# Minibinder design against a Gloeocapsopsis tetratricopeptide repeat protein

The target is a tetratricopeptide repeat protein from Gloeocapsopsis.

Target sequence: MLNEQAKLAKIVNSLQEIDRCNQTIQLDPSSAIAYYNRAQTYERLGEKAAAIADYNQAIRLNTNYTEAYYNRGLAYVDLGHKKQALQDFRAAAKLFFAKGDIENYQTAKSLCQEIHQLKTLNNDNNSSPIVENMFSATVN

Starting binder sequence: MSPEERAAAIAEELTNETFDLLFETIDLHRAKNASEEIKQEILAAHSQLLEYYANGATIDEAKSLLETVKKIKAKL

Co-folded model of the target and the binder:
């Protein structure tokens, strides 16, 4: 089926990108961007745990890696890890402000405020429709 | 709740209040197109807030940072 062929092509392309990232990491284990790119590729494959592990490594190698904080935060939202997501969006907000990236600063700030307000108002596991809409966005 | 747990909760609440004030301070800095010097003070306070979230803070540390952010905002 046409939808199945598109899914296969996406998987093959993602596996090729992982192989390219692996080769870069083997040659230069300190390449934060290679770990970040591999994390993004794992996200496209739905491999949330592997993606987060690679975001962790990218951030360890570059503690100012704004996009890695932001996208790790989104992955934590998808996993329901609100505290970890909040911490990552706070870090991203700082770094967007430092860069003068106002639009992305305001996005990260809004995510912090939405997560924080829902944490204080909703102490059960039930998500509001607003929170679910915010948390349903895919990283890719 | 142990006294240590109570103190940590108070410090966390102070840290949350400080973070909300910091976002207000950033918005005001932007609206007034304020100096790079004040921007660097905001960034230093922001980094300290992130450290407190990661590692914890005492009540005195959290209060001191809140006062620092209030002073930064007062310059705007």
């Amino acid at each position: 089926m046409l939808n199945e062929q598109a899914k296969l092509a996406k998987i093959v392309n993602s596996l090729q990108e992982i192989d390219r990232c692996n080769q870069t990491i083997q040659l230069d284990p300190s390449s934060a961007i290679a770990y970040y790119n591999r994390a993004q590729t794992y996200e496209r494959l739905g491999e949330k745990a592997a993606a987060i592990a690679d975001y962790n490594q990218a951030i360890r190698l570059n503690t100012n890696y704004t996009e890695a904080y932001y996208n790790r935060g989104l992955a934590y939202v998808d996993l329901g890890h609100k505290k970890q997501a909040l911490q990552d969006f706070r870090a991203a907000a700082k770094l967007f402000f430092a860069k003068g990236d106002i639009e992305n600063y305001q996005t990260a700030k809004s995510l912090c405020q939405e997560i924080h307000q829902l944490k204080t108002l909703n102490n059960d596991n039930n998500s509001s429709p607003i929170v679910e809409n915010m948390f349903s966005a895919t990283v890719n | 709740m142990s006294p240590e747990e109570r103190a940590a909760a108070i410090a966390e609440e102070l840290t949350n209040e400080t973070f909300d004030l910091l976002f207000e301070t950033i918005d005001l800095h932007r609206a007034k197109n304020a100096s790079e010097e004040i921007k660097q003070e905001i960034l230093a306070a922001h980094s300290q807030l992130l450290e407190y979230y990661a590692n914890g803070a005492t009540i005195d540390e959290a209060k001191s940072l809140l006062e620092t952010v209030k002073k930064i905002k007062a310059k705007l």

All structures and binding effects described here are computed, and none has been measured.

## The middle of binder helix 1

D27N is predicted to destabilize the complex severely. In the starting design, which serves as the parent sequence, binder D27 forms a salt bridge from helix 1 to target K109. Asparagine has nearly the same size and shape as aspartate but no charge, and the mutant cannot be placed reliably on the target. This suggests that the negative charge itself matters here, and D27 is kept.

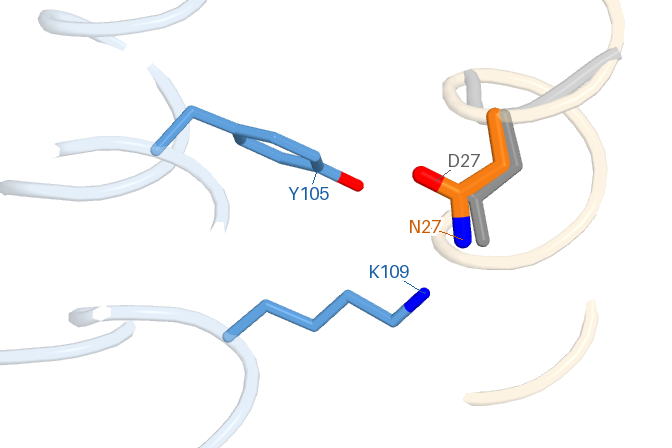
D27N is overlaid on the parent complex near target Y105 and K109, with the old side chain in gray, the new one in orange and target residues in blue. Here and below, any dashes link polar atoms that lie close in one sampled model; the description keeps to bonds found in a majority of the models.

F19Y, two turns earlier on the same helix, leaves predicted affinity essentially unchanged. Binder F19 rests against target R90. Tyrosine preserves that contact and adds a hydrogen bond to the R90 backbone. A hydroxyl group must give up water to make such a bond, which may explain why there is no net gain. The parent sequence retains F19.

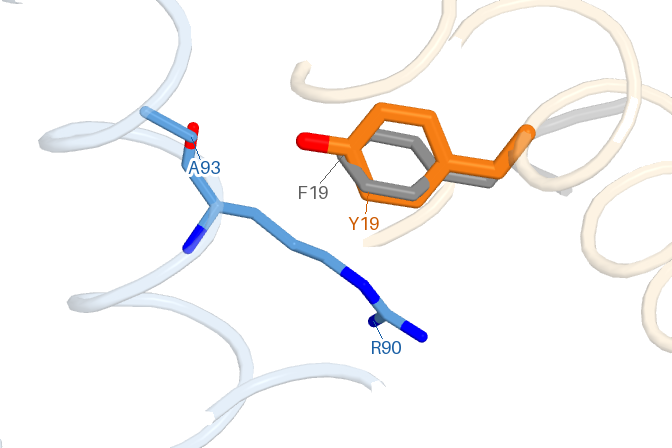
F19Y is shown beside target R90 and A93.

With D27K, predicted affinity decreases sharply. The substitution replaces the acidic partner of target K109 with another positive charge, and no dependable bound arrangement emerges. Repulsion between the lysines is plausible, but neutral asparagine also fares badly, so loss of the salt bridge is the simplest reading of both mutants. The substitution is dropped.

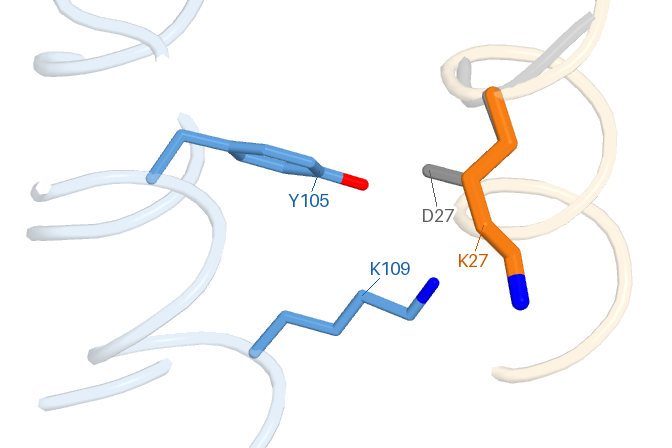
D27K is overlaid on the parent complex, with target Y105 and K109 drawn.

## The surface around target K94 and F97

The L43F mutant is predicted to bind much worse. Binder L43 projects from helix 2 onto a patch formed by target K94, F97 and A98, where a leucine suits the aromatic ring, the methyl group and the hydrocarbon portion of the lysine. Phenylalanine is also hydrophobic, but it is larger and flatter, and the mutant has no well-defined position on the target. The ring probably does not fit the available space, and L43 stays.

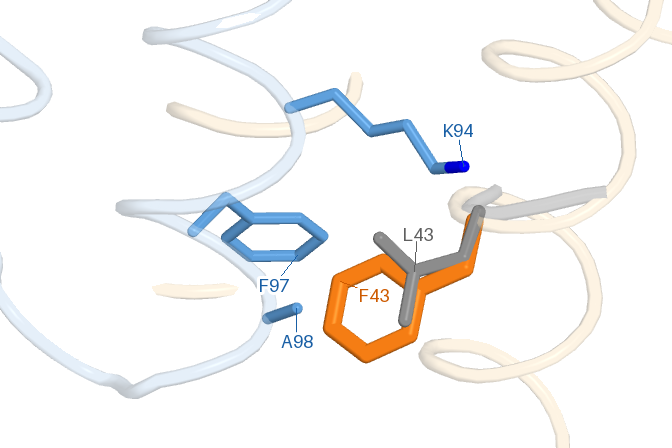
L43F is superimposed on the parent complex next to target K94, F97 and A98.

H46E, one turn further along helix 2, is computed to be strongly unfavorable. Binder H46 hydrogen bonds to the backbone of target R90 and lies against A93 and K94. An acid might seem a good match for these basic neighbors, yet the mutant yields no trustworthy complex. A likely reason is that a charged glutamate cannot donate a hydrogen bond to a backbone carbonyl, and it is costly to bury where a ring used to sit. Histidine is retained.

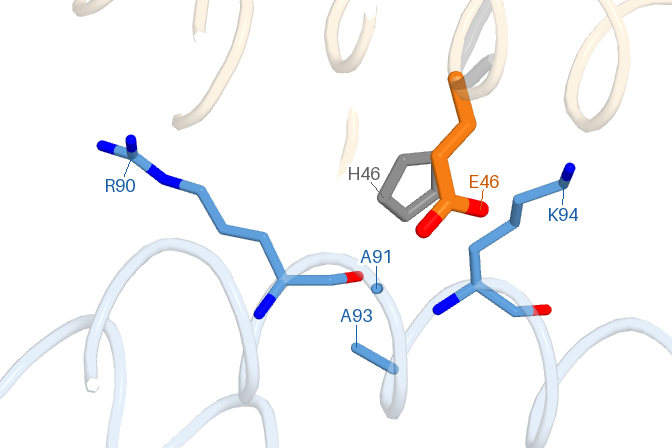
H46E is overlaid on the parent complex among target R90, A91, A93 and K94.

The modelled interface deteriorates greatly with I26F. In the parent sequence, I26 on helix 1 sits against the rings of target F97 and Y105. Adding a ring to an aromatic cluster can help when there is room to orient it, but here the binder's placement becomes uncertain. The rigid phenyl group may crowd the target's rings. The parent sequence is unchanged.

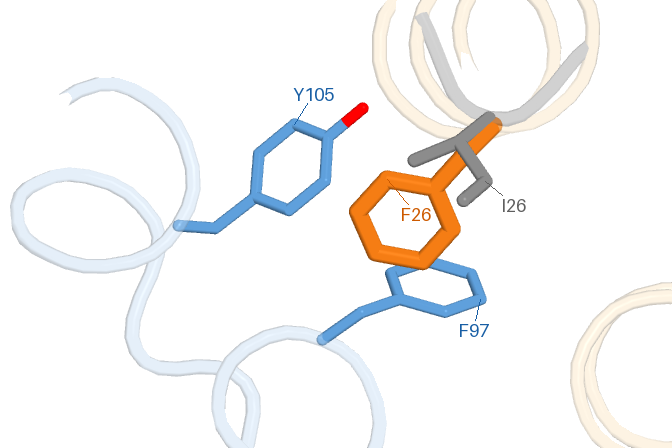
I26F is superimposed on the parent complex beside target F97 and Y105.

L43A causes a large decrease in predicted affinity. Alanine favors a helix, but it lacks the reach that lets binder L43 cover target K94, F97 and A98, and no reliable binding mode is found. Taken with L43F, this suggests a site that is selective for size, with alanine underfilling it and phenylalanine overfilling it. Leucine again stays.

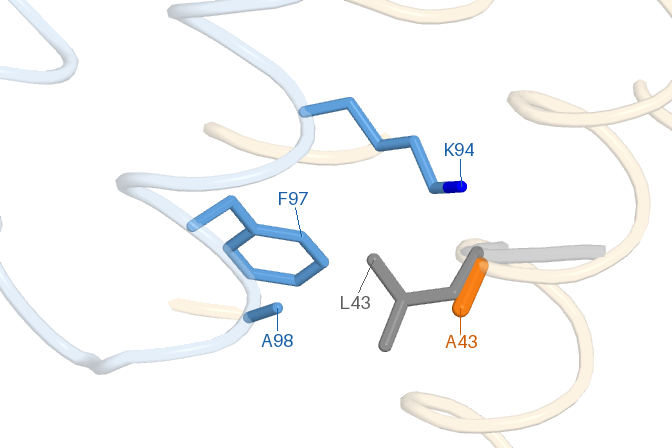
L43A is overlaid on the parent complex, with target K94, F97 and A98 drawn.

I42W is predicted to destabilize the complex heavily. Binder I42, on helix 2, touches target F97, a ring that binder I26, K39 and L43 also contact. With tryptophan, the model does not settle on a credible docking arrangement. The bulky indole is probably hard to accommodate among so many close neighbors, and the substitution is not carried forward.

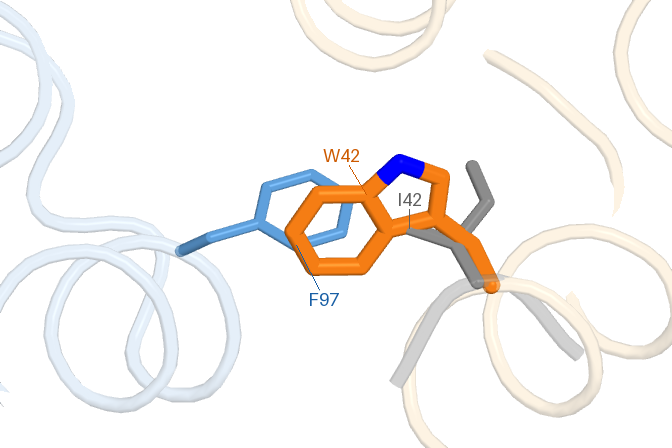
I42W is superimposed on the parent complex next to target F97.

I26M is predicted to stabilize the complex. Methionine lies against target F97 and Y105, as isoleucine does, and the differences in contact appear nearby. Binder D27 gains a hydrogen bond to target Y105 and binder H29 comes to rest on F97, while binder K39 loses its hydrogen bond to the F97 backbone. An unbranched, flexible side chain may adapt to the two rings better than branched isoleucine or rigid phenylalanine, letting helix 1 seat more closely. The I26M mutant becomes the parent sequence.

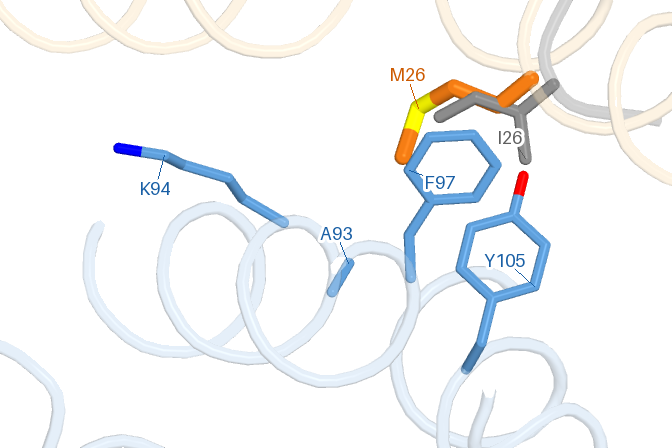
I26M is shown with target A93, K94, F97 and Y105.

## The flanks near target R90 and I102

Predicted affinity decreases steeply with Y53W. Binder Y53, toward the end of helix 2, both leans on target R90 and hydrogen bonds to it. Tryptophan keeps the packing but not the hydrogen bond, and the backbone hydrogen bond from binder L50 to target Q87 also disappears. The larger ring may disturb the way this end of the helix meets the target, so the cost need not come from the missing hydroxyl alone. Y53 is kept.

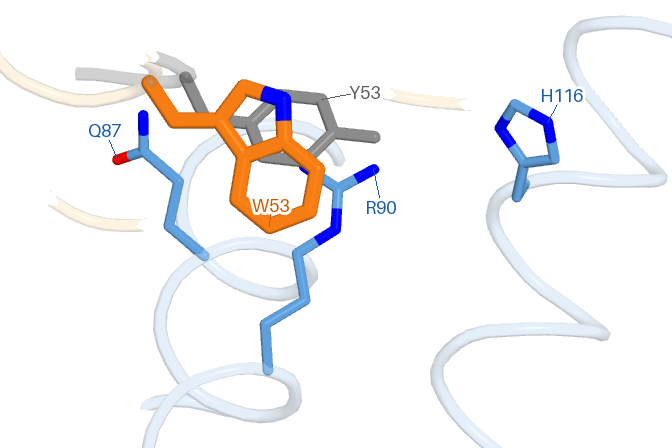
Y53W is shown with target Q87, R90 and H116.

R30E is computed to be highly unfavorable. Binder R30, late in helix 1, makes a packing contact with target I102 and has no salt bridge to the target. The glutamate mutant docks in a different arrangement, in which E30 hydrogen bonds to target Q113. Arginine presumably offers I102 the hydrocarbon part of its long side chain, whereas the shorter glutamate would bring a charge close to that nonpolar surface. The mutant is set aside.

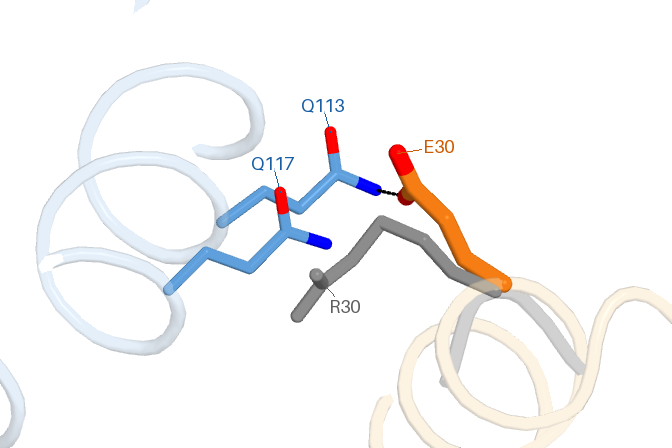
R30E is shown near target Q113 and Q117, with the parent binder overlaid on the mutant's arrangement.

The R30I mutant is predicted to bind better. Where arginine contacts only target I102, isoleucine meets F97, I102 and Y105. Together with R30E, this points to a hydrophobic site that prefers a compact nonpolar side chain to either charge.

Contacts also shift at the other end of the interface. Binder E12 gains a salt bridge with target K83, binder N16 hydrogen bonds to target R90, and binder H46 now presses against R90. Binder Y53 gives up both its hydrogen bond and its packing with R90, so that hydrogen bond does not appear indispensable. R30I joins I26M in the parent sequence.

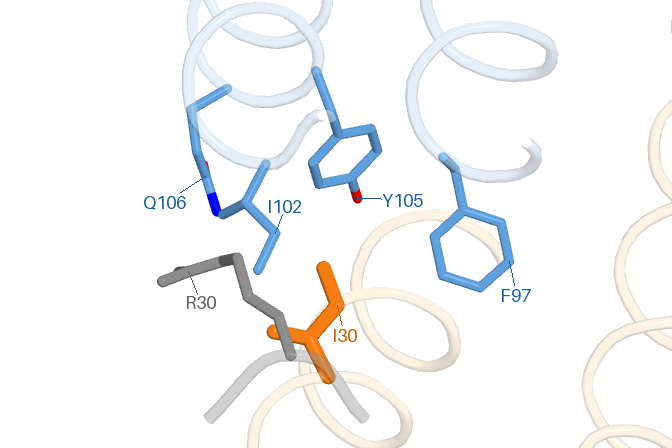
R30I is shown among target F97, I102, Y105 and Q106.

## The start of binder helix 1 and the rim of target F97

R6K has no appreciable effect on predicted affinity. Position 6 lies near the binder's N-terminus, and neither arginine nor lysine makes a lasting contact with the target from there. An exchange that conserves charge outside the interface would be expected to matter little. The parent sequence keeps R6.

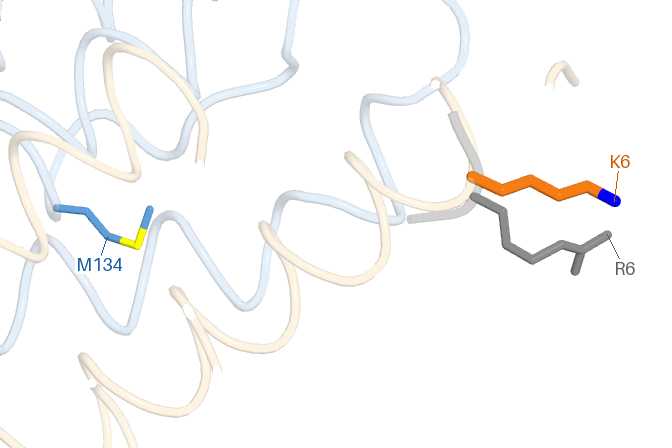
R6K is shown with target M134.

With K39E, the modelled interface deteriorates badly. In the current parent sequence, K39 on helix 2 lies along target F97 and A98 and hydrogen bonds to the backbone of both. Glutamate retains only the packing on F97. More distant contacts are lost as well, namely the salt bridge from binder E12 to target K83 and both the N16 hydrogen bond and the H46 packing with target R90.

Target F97 and A98 sit at the C-terminal end of a helix, where exposed backbone carbonyls generally welcome a positively charged donor. Lysine can cap such a site, whereas a carboxylate is probably repelled by it. K39 stays.

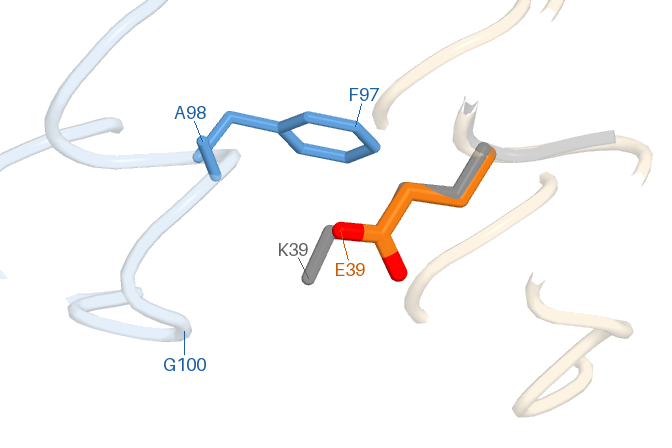
K39E is shown beside target F97, A98 and G100.

M26Q is predicted to bind far worse than the parent sequence. Glutamine resembles methionine in length and flexibility but ends in a polar amide. The binder shifts to another docking arrangement, with Q26 leaving target F97 and Y105 to touch and hydrogen bond to K109. Across the residues tried at position 26, the likely preference is for a side chain that is both nonpolar and adaptable. M26 is retained.

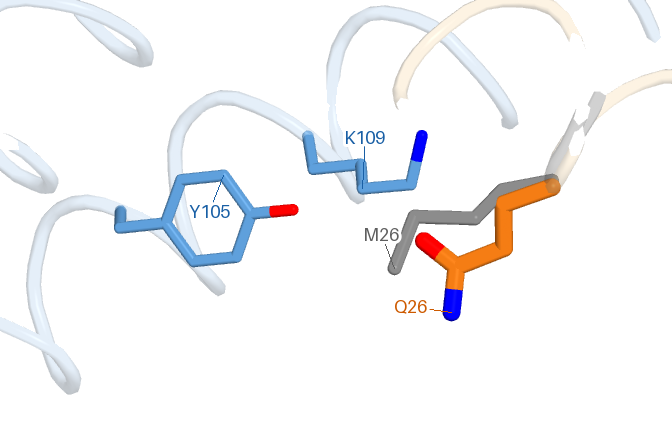
M26Q is shown near target Y105 and K109, with the parent binder overlaid on the mutant's arrangement.

R6Y is computed to be roughly neutral. Tyrosine, like the basic residues tried at this position, finds no persistent partner on the target. The packing of binder H46 against target R90 drops out, a remote change that the local contacts do not explain and that carries no evident cost. The substitution is not adopted.

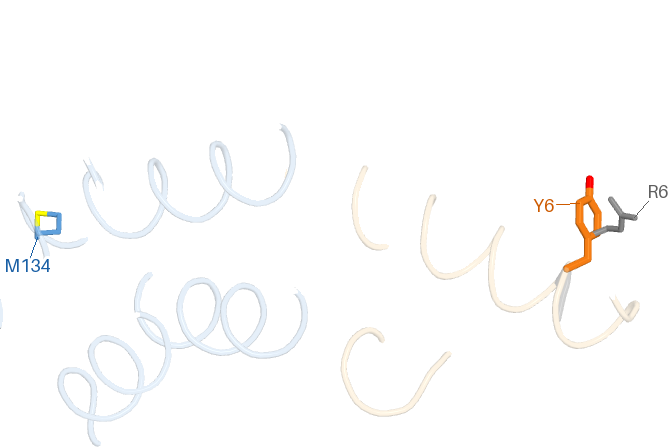
R6Y is shown with target M134.

Predicted affinity stays about level with E5R. Neither side chain engages the target consistently from this early position in helix 1, and binder H46 again loses its packing on target R90 without apparent penalty. The contrast with D27K and K39E suggests that the cost of a charge reversal depends on the residue's local partners. E5 remains in the parent sequence.

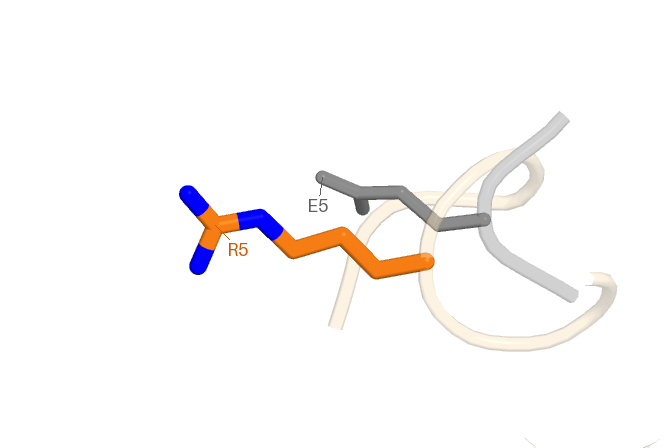
E5R is shown on the binder, with no target residue near enough to be drawn.

A9V is predicted neither to stabilize nor to destabilize the complex noticeably. Valine adds nonpolar bulk to the early part of helix 1, but like alanine it makes no sustained contact with the target. The extra hydrophobic surface presumably gains nothing without a partner to bury it against. A9 is kept.

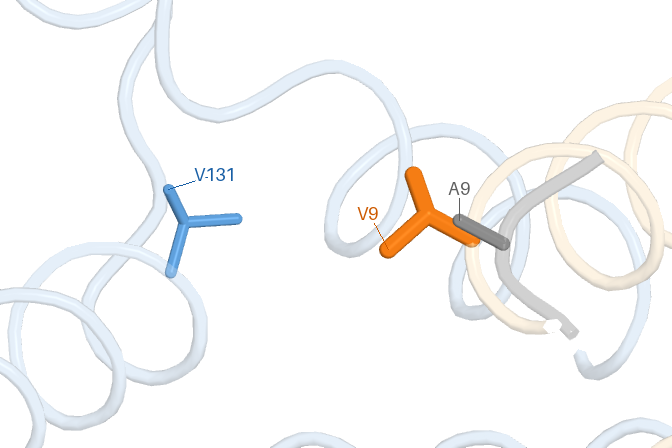
A9V is shown with target V131.

## The interface as a whole

The best design is I26M/R30I. It is predicted to bind far better than the starting design, and its interface is modelled with confidence.

Final binder sequence: MSPEERAAAIAEELTNETFDLLFETMDLHIAKNASEEIKQEILAAHSQLLEYYANGATIDEAKSLLETVKKIKAKL

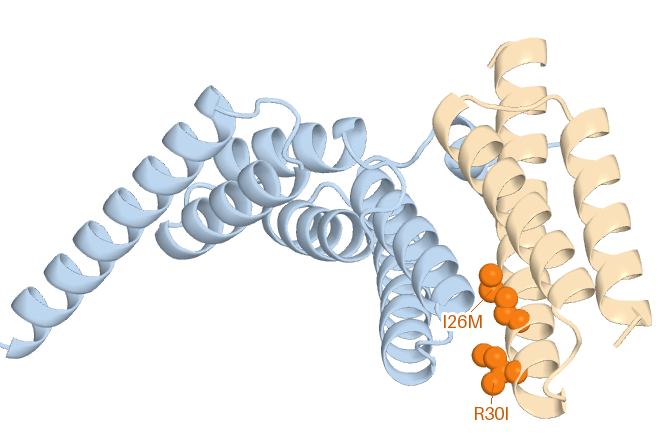
The whole final complex is shown with the target in pale blue, the binder in pale orange and the I26M/R30I side chains as orange spheres.

The predictions favor a binder that surrounds target F97 and its neighbors I102 and Y105 with medium-sized nonpolar side chains. Among the residues tried, that means flexible methionine at binder position 26, isoleucine at 30 and 42, and leucine at 43. Binder H29 also touches F97, and F23 extends the packing across target A93, Y105, K109 and C112, although no mutant tests either position.

Around this core, the predictions favor specific polar partners on the binder: an acid at 27 for target K109 and Y105, a lysine at 39 for the backbone of F97 and A98, and a histidine at 46 for the backbone of R90. Position 19 accepts phenylalanine or tyrosine against R90. Position 53, which lies on target K83 and Q87 in the final model, does better with tyrosine than with tryptophan in the background tested. The salt bridges from binder E12 to target K83 and K119, the hydrogen bonds from N16 to R90 and from S47 to K94, and the contacts of L50 with Q87, R90 and A91 complete the modelled interface, but their individual worth is untested.

The changes computed to be unfavorable are bulky aromatics at binder positions 26, 42 and 43, tryptophan at 53, truncation to alanine at 43, a polar amide at 26, loss of the negative charge at 27, and glutamate at 30, 39 or 46. Although this face of the target is rich in lysine and arginine, an acid appears useful only where it directly meets one of those charges. The substitutions tried at positions 5, 6 and 9 are tolerated but offer no predicted gain.